# Tuning a minibinder against a Lysobacter lysozyme inhibitor domain protein

The starting design is a 73-residue minibinder that lays two helices across strands and neighbouring loops of its target, a C-type lysozyme inhibitor domain-containing protein from Lysobacter.

Target: MNEPMTKFHTQAIAAALAFAGFLAAPAQAATMFSTYSQPGDPIGEGQSAVYTDSDSTLSLDADARSIRLSVSRGDDSWYVSLGAPRERKFEVGRYYDAENPTRRTGRAPYVYLASNGRRCDDAWGEIHIQQLQLDADERVVALEATVLQHCDSASAPVLAAVIRHNVAPLSLKIDSDPGDVVGEGLQKSYYGDTSVFELWGGGQSAMLNVHGQRDYWRASLFAPYGQILQVGTYPIGDAAPAGSAVFVFERPSRPCMRVSSGTLQILAVEYDPDGVITALHADFVQHCDGAAEAVRGTIRYRA

Starting binder: DAEREELERFFLEDIEAAAKVGKGAVEKAGNDPEDKQYVKNEVLIIIKQQAKKAKDPEALEQKLIATMDRVLG

Computed backbone of the complex, before any changes:
Amino acid sequence: MNEPMTKFHTQAIAAALAFAGFLAAPAQAATMFSTYSQPGDPIGEGQSAVYTDSDSTLSLDADARSIRLSVSRGDDSWYVSLGAPRERKFEVGRYYDAENPTRRTGRAPYVYLASNGRRCDDAWGEIHIQQLQLDADERVVALEATVLQHCDSASAPVLAAVIRHNVAPLSLKIDSDPGDVVGEGLQKSYYGDTSVFELWGGGQSAMLNVHGQRDYWRASLFAPYGQILQVGTYPIGDAAPAGSAVFVFERPSRPCMRVSSGTLQILAVEYDPDGVITALHADFVQHCDGAAEAVRGTIRYRA
Amino acid sequence: DAEREELERFFLEDIEAAAKVGKGAVEKAGNDPEDKQYVKNEVLIIIKQQAKKAKDPEALEQKLIATMDRVLG
Repeated sequence: MNEPMTKFHTQAIAAALAFAGFLAAPAQAATMFSTYSQPGDPIGEGQSAVYTDSDSTLSLDADARSIRLSVSRGDDSWYVSLGAPRERKFEVGRYYDAENPTRRTGRAPYVYLASNGRRCDDAWGEIHIQQLQLDADERVVALEATVLQHCDSASAPVLAAVIRHNVAPLSLKIDSDPGDVVGEGLQKSYYGDTSVFELWGGGQSAMLNVHGQRDYWRASLFAPYGQILQVGTYPIGDAAPAGSAVFVFERPSRPCMRVSSGTLQILAVEYDPDGVITALHADFVQHCDGAAEAVRGTIRYRA
Repeated sequence: DAEREELERFFLEDIEAAAKVGKGAVEKAGNDPEDKQYVKNEVLIIIKQQAKKAKDPEALEQKLIATMDRVLG
């Protein structure tokens, strides 16, 4: 058969369809705010909530030094005010030991999360900036941030919140069975504030690197011959048919010598006009060397 | 220079890993020489992207190509 010609033809068609899908834009809201309140936290009252532009009014007023967000949905309301350390600007990273803005000491960053008139007199908190893009006037054009607040004492139940503005998630989550040779029972999440994410390649082959603190992960992906990586589920390993997708998740000190079985599920993938991969959301299950144990994970590279 | 050497080491390891994954795919598909060349072309795309990060892109590209060729044949 003319497989080389079929591969080239299929590749061109799939690339065009991928660009059309990208230009149709996902139905993701420009601003999102979500909360998780532990039982006993007086601000969130033990509840969780998600607010988006589709069901809420969200107003972000943010620059390199401060992030303020107002949220309303019916009778429900939130106000968020976050500040970088005194005389400093926000960058991707973590800001520990945040305080209430009216009780700030030293160069502490500040956190203030209030809802429906409920507020803290003092706070202990953290600000994690996972993604940040500023314009020429240092106004925030894109942001992913996680905030932790302990109301009125360091040991108080936590209120956690996420703000996303004009970004999609950037993360790797790993859940490994204890007997898996690659993950060795690790359950860990990696985000842009603690780890460097690099995505290489295009539609026919791609590689993700995640450089964490004290560890490093590689995912290698090849599309089925003659195709580009698309939304869908791909069987992997020895039992998959010849010419199927190939996926290997590993680390240098713990390689997967043979992927015996598993699945790669692509939930989203995007390419630029030159066919370079720019976004990937995938779930995987990988068994090595015939083992019953697996490493599982979720890749969210700007998707 | 320690940081530059570490970056180069990561890229060499990345290309070796990609080439091994591609070699496995070619072997599973029957070791057709045309499939091997297809895989080399795809790994070369990654090589060129990574080599652009080096102070001497052409020199790193050649090292990465040599690594790919050692694995794929």

On binder helix 1, D14 forms a salt bridge with target R218, and V21 sits among target S220, F222, V246 and V248. Helix 2 sets Y38 against target Y225 and gathers I46, Q49, Q50 and K53 around target W200.

All structures and binding outcomes here are predicted, not measured. Each variant is compared with the parent sequence, the best design so far.

## 1. F11->V + E42->Q

Binder F11 rests on target W200, and binder E42 on target Q204. Is a colleague right to expect poorer binding from this variant?

Result: Yes, predicted binding is poorer, and the parent sequence stays. No reliable pose emerges. Valine may be too short to reach W200, though the substitutions are not separated.

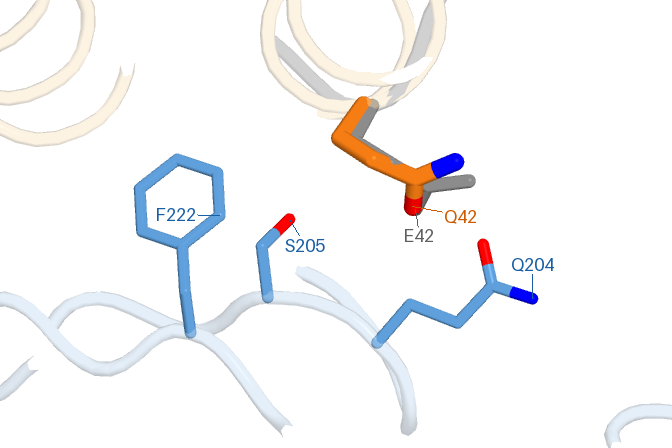
E42->Q laid onto the parent's pose near target Q204, S205 and F222, with the old side chain gray, the new one orange and target residues blue. These views use one predicted model apiece and draw its polar contacts as dashes; the text counts only contacts that most of the models share.

## 2. F10->R + A25->I

Binder F10 touches target H211, while binder A25 meets target V246 and makes a backbone hydrogen bond to Y225. What would you anticipate?

Result: A large predicted improvement, and this becomes the parent sequence. R10 adds a hydrogen bond to H211. I25 loses the Y225 bond but reaches target F222 as well as V246, and binder K28 gains a salt bridge to target D238. A polar partner for histidine and a better-filled hydrophobic patch may both contribute.

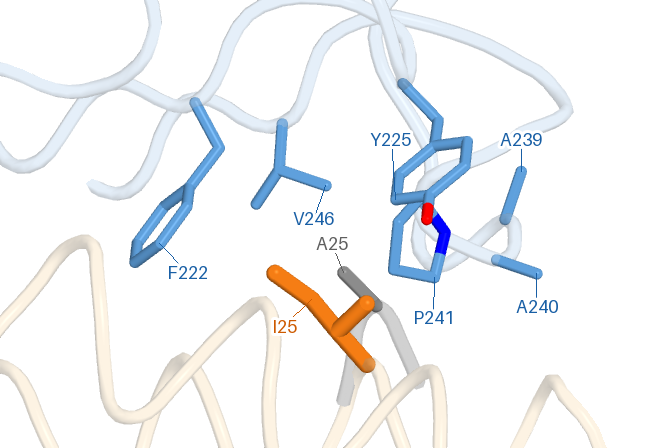
A25->I among target F222, Y225 and V246.

## 3. R10->L + Q50->T

Binder R10 hydrogen-bonds to target H211, and binder Q50 lies against target W200. Does this pair make the association less stable?

Result: Yes, far less stable in the prediction, so it is dropped. The binder cannot be placed reliably. Leucine's side chain cannot hydrogen-bond and threonine is shorter than glutamine, so either could be responsible.

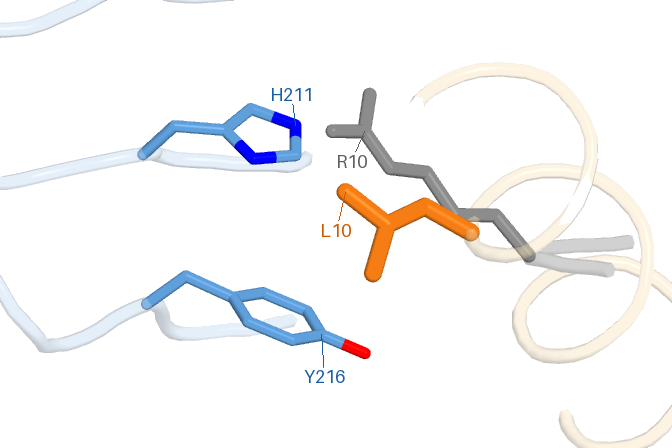
R10->L beside target H211 and Y216.

## 4. L7->Y + R10->D + I25->F

Binder L7 has no steady partner, R10 bonds to target H211, and I25 covers target F222 and V246. Would these substitutions hurt?

Result: Yes, they are predicted to hurt badly and are discarded. Y7 finds no partner, D10 only grazes H211, and F25 trades F222 for target Y225. Aspartate may lack the reach, and the ring may fit less well than isoleucine.

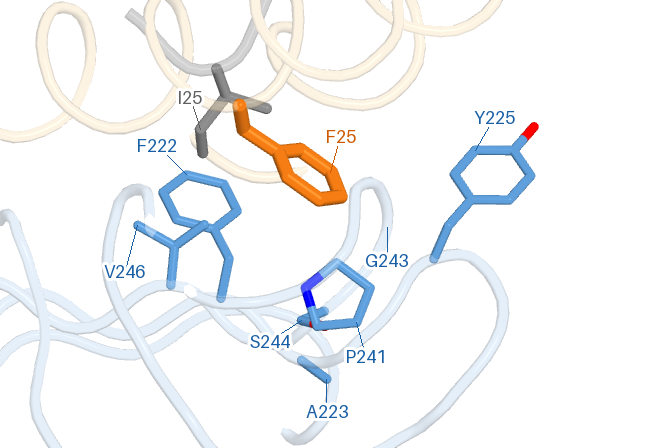
I25->F among target F222, Y225 and V246.

## 5. E34->K + Y38->W

Binder E34 makes no lasting contact, while Y38 leans on target Q204 and Y225. Is this an upgrade?

Result: Yes, a predicted upgrade, and both substitutions carry forward. W38 hydrogen-bonds to Q204 and spans target F222 and Y225. Since K34 stays unengaged, the broader ring is the likelier cause, but it is not tested alone.

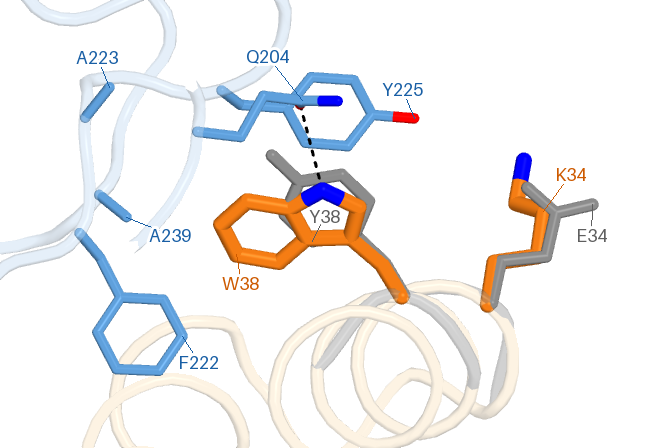
Y38->W + E34->K with target Q204, F222 and Y225, the old binder laid onto the new pose.

## 6. D1->Q + K48->Y

Neither binder D1, at the chain's start, nor K48, on helix 2, steadily touches the target. Would changing them make the binder better?

Result: Probably not; it is predicted to be far worse and is set aside. No dependable pose forms, and the contacts do not explain why.

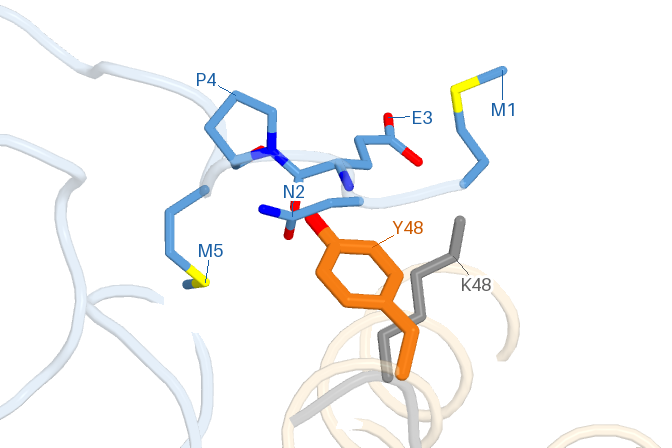
K48->Y laid onto the parent's pose, with target M1 through M5.

## 7. I25->V + K55->R

Binder I25 contacts target F222 and V246, while binder K55 sits in a loop without a partner. Your colleague expects weaker binding; do you agree?

Result: Your colleague's guess matches the prediction, which is plainly weaker, and the parent sequence stands. V25 keeps V246 but loses F222, and R55 remains unengaged. Isoleucine's extra carbon seems to supply useful reach.

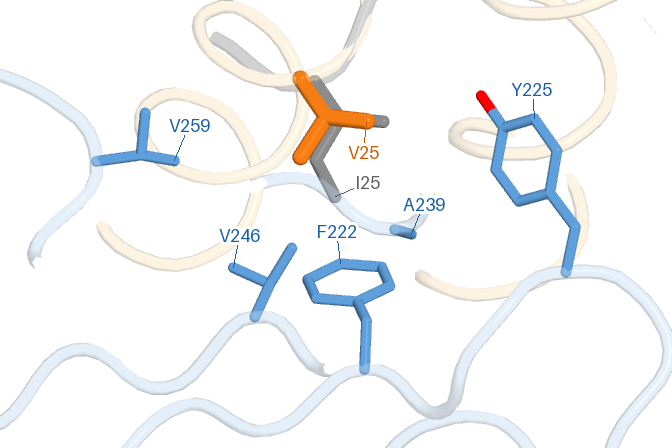
I25->V near target F222, Y225 and V246.

## 8. I25->W + W38->F

Binder I25 and W38 share target F222, and W38 also engages target Q204 and Y225. What outcome would you expect?

Result: A steep predicted decline, so neither is kept. W25 adds Y225 and hydrogen bonds to the backbone of target A223 and S244, but F38 touches only Q204. The pose shifts and binder K28 loses its salt bridge, suggesting that the new contacts come at the expense of the overall fit.

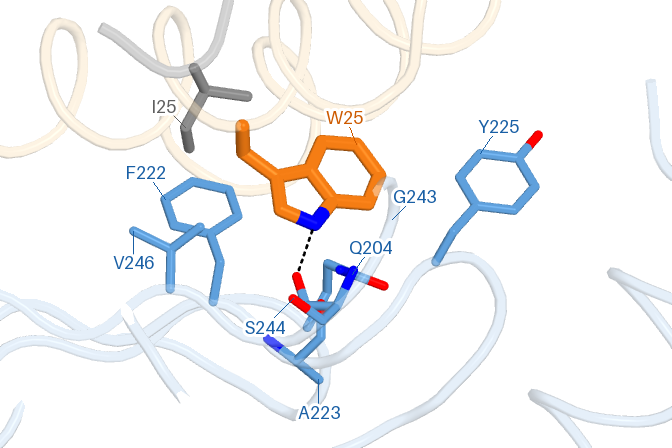
I25->W among target F222, A223, Y225, S244 and V246.

## 9. R10->T + W38->L

Binder R10 meets target H211 and Y216, and binder W38 meets target Q204, F222 and Y225. Do these substitutions destabilize the complex?

Result: Yes, modelled stability falls sharply, and the parent sequence remains. T10 keeps both neighbours without the H211 hydrogen bond, L38 retains only Y225, and binder K28's salt bridge disappears. Lost hydrogen bonds and less aromatic coverage could both matter.

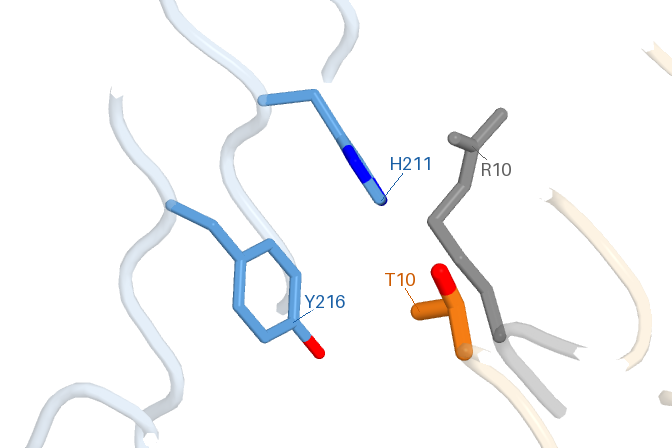
R10->T beside target H211 and Y216.

## 10. D1->Q + A17->Q

Binder D1 has no regular partner, and A17 nestles against target R218. Would this pair hurt how the binder sticks?

Result: Yes, it is predicted to hurt greatly and is dropped. Q17 keeps R218 and even hydrogen-bonds to target E250, while Q1 stays free. These contacts leave the decline unexplained.

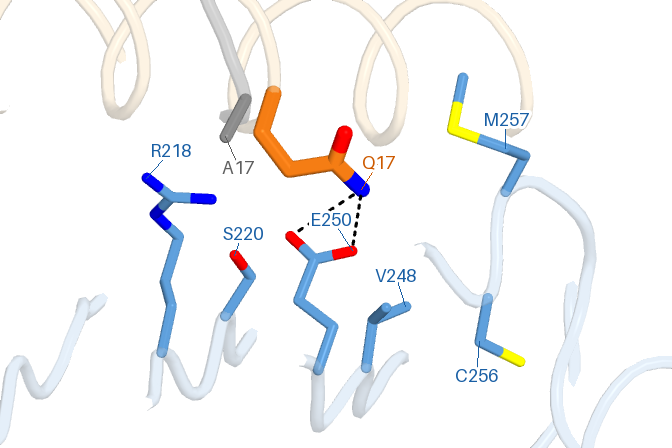
A17->Q near target R218, S220, V248 and E250.

## 11. E13->Y + Q50->V

Binder E13 brushes target R218 and P252, and binder Q50 rests on target W200. Is this variant an upgrade?

Result: No, a large predicted downgrade, and it is not kept. Y13 settles against R218 and P252, and V50 still touches W200. No lost contact accounts for this, although removing a negative charge near R218 might contribute.

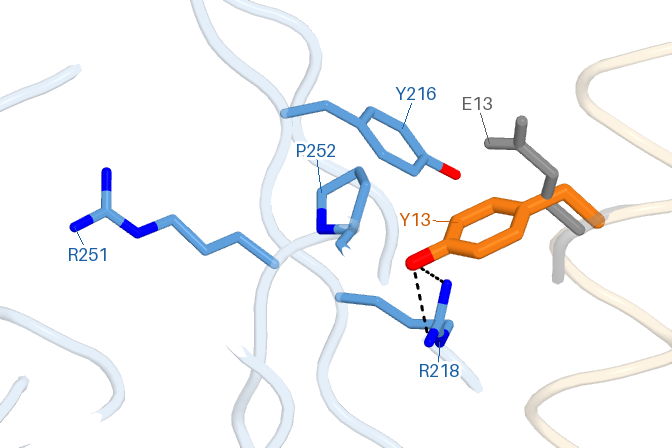
E13->Y near target Y216, R218, R251 and P252.

## 12. E42->A + I46->V + Q49->N

Binder E42 hydrogen-bonds to target S205. Binder I46 and Q49 flank target W200, with Q49 also bonding to the backbone of target G201. Would these substitutions improve the binder?

Result: Probably not; predicted binding is far worse, and the parent sequence holds. A42 touches target Q204 and F222 but loses S205, V46 only skims W200, and N49 keeps the backbone bond. The pose shifts, perhaps because the shorter side chains seat helix 2 differently.

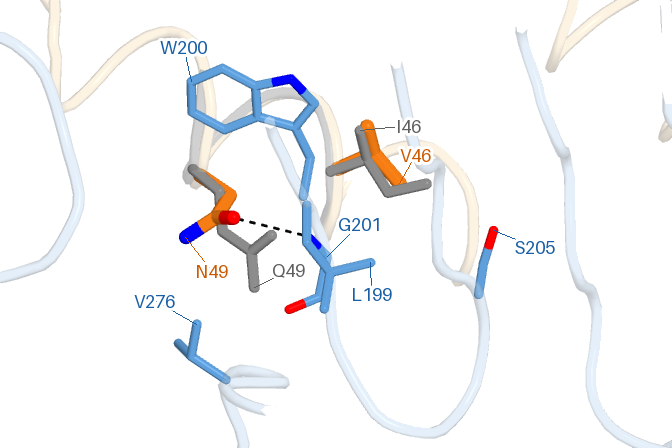
Q49->N + I46->V near target W200, G201 and S205, the old binder laid onto the new pose.

## 13. E3->L + R4->N + E42->D

Binder E3 touches target Y96, binder R4 lies near the like-charged target R88, and binder E42 engages target Q204 and S205. Is a colleague right to suspect poorer binding?

Result: Yes, computed binding is much poorer, and the variant is discarded. L3 and N4 lack steady partners. D42 holds S205 but loses Q204, while binder W38 loses its Q204 bond and target F222. Shortening position 42 may unsettle this cluster.

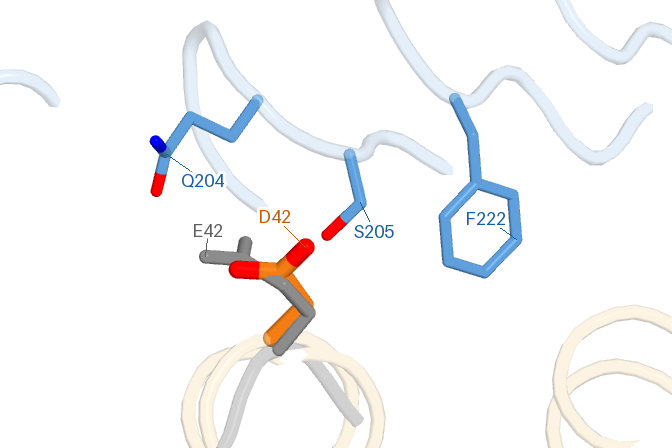
E42->D beside target Q204, S205 and F222.

## 14. D1->L + L7->F + K48->R

Binder L7 grazes target E198, while binder D1 and K48 have no lasting contacts. What would you anticipate here?

Result: A large predicted decline, leaving the parent sequence in place. None of the new side chains steadily meets the target, so the contacts offer little explanation.

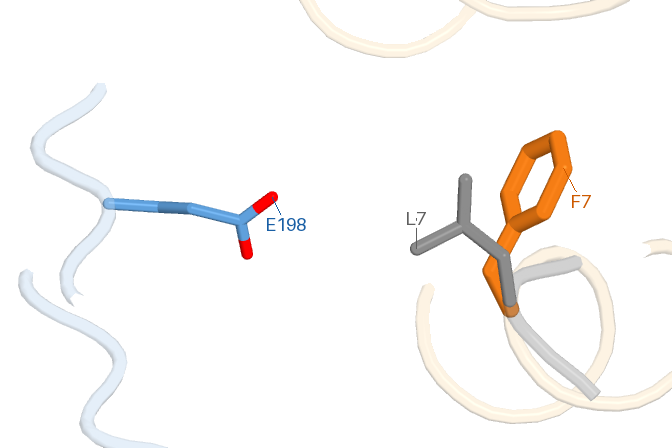
L7->F near target E198.

## 15. D1->L + K52->L

Binder D1 and K52, the latter on helix 2, both lack steady partners. Do leucines here make the association less stable?

Result: Yes, far less stable as modelled, with no trustworthy pose, so neither is kept. Every variant replacing D1 has fared badly. Aspartate might stabilize the start of helix 1, but it is never changed alone.

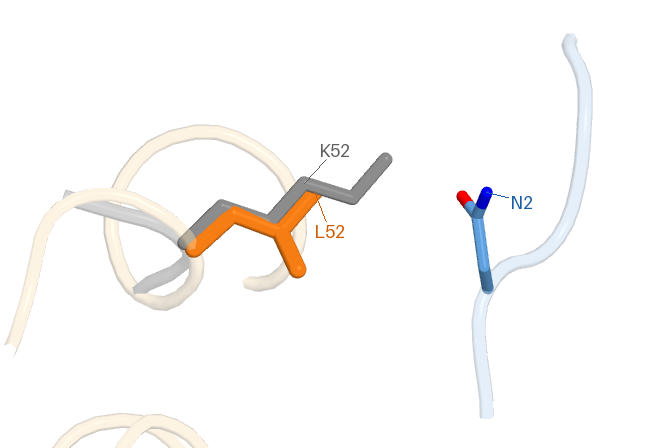
K52->L laid onto the parent's pose, with target N2.

## 16. R4->Q + A18->F + E42->Q

Binder R4 sits near target R88, binder A18 lightly brushes target M207, S220 and F222, and binder E42 bonds to target S205. Would this combination hurt?

Result: No, it is predicted to help, and it becomes the parent sequence. F18 lies against target A206, M207, S220 and F222. Q42 bonds to target Q204 and S205 and touches F222, although binder W38 loses its Q204 bond. Q4 removes the like-charge pairing. Filled space, new polar contacts and less repulsion may each help. E42->Q also appears in variant 1, so judging it by that pair alone would mislead.

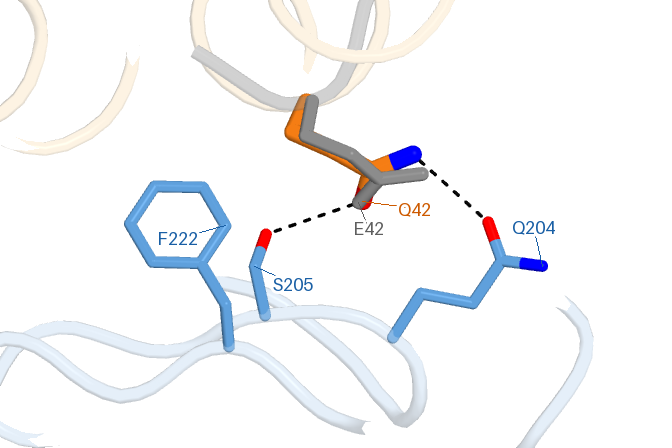
E42->Q beside target Q204, S205 and F222.

## 17. V21->R + K28->F

Binder V21 touches target S220, F222 and V248, and binder K28 pairs with target D238. Is this an upgrade?

Result: No, more of a sidegrade in predicted binding, and the parent sequence stays. R21 gains a salt bridge to target E250 but loses F222, while F28 touches D238 without a charge pair. The gains and losses may cancel.

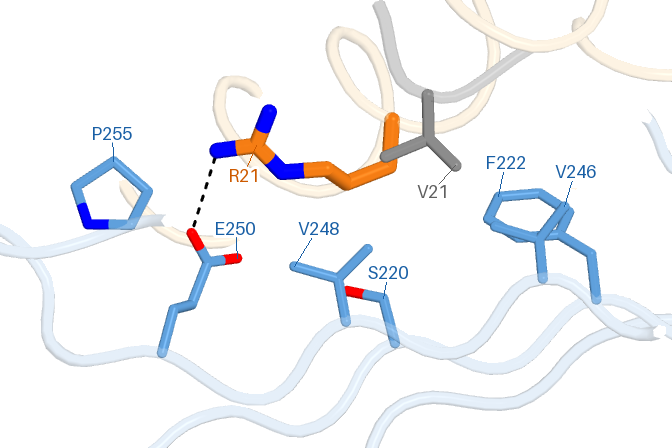
V21->R among target S220, F222, V248 and E250.

## The final design and what the target favors

The best design is variant 16, predicted to bind far better than the start. It carries R4->Q + F10->R + A18->F + A25->I + E34->K + Y38->W + E42->Q.

Final binder: DAEQEELERRFLEDIEAFAKVGKGIVEKAGNDPKDKQWVKNQVLIIIKQQAKKAKDPEALEQKLIATMDRVLG

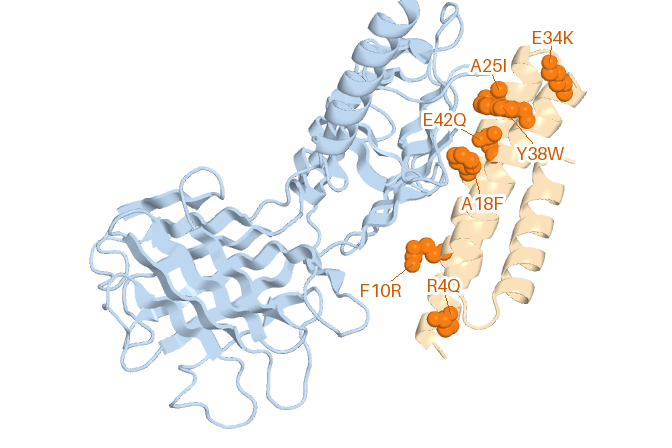
The final complex, with the target pale blue, the binder pale orange and side chains that differ from the start as orange spheres.

The predictions favor hydrophobic coverage of target F222 and its surroundings, with aromatic rings at binder 18 and 38, valine at 21 and isoleucine at 25. Target W200 is the other anchor, surrounded by binder F11, I46, Q49, Q50 and K53.

Around these patches, they favor matched polar partners. In the final model, binder R10 forms a salt bridge with target E198 in place of its earlier H211 bond. Binder D14 pairs with target R218, binder K28 with target D238, and binder Q42 with target Q204 and S205.

Because substitutions always come in groups, single-position rules remain inferences. Still, the predictions discourage smaller or aromatic replacements for binder I25, shorter side chains at 10, 38 and 42 or around target W200, and assuming that a residue without contacts, such as binder D1, is free to change.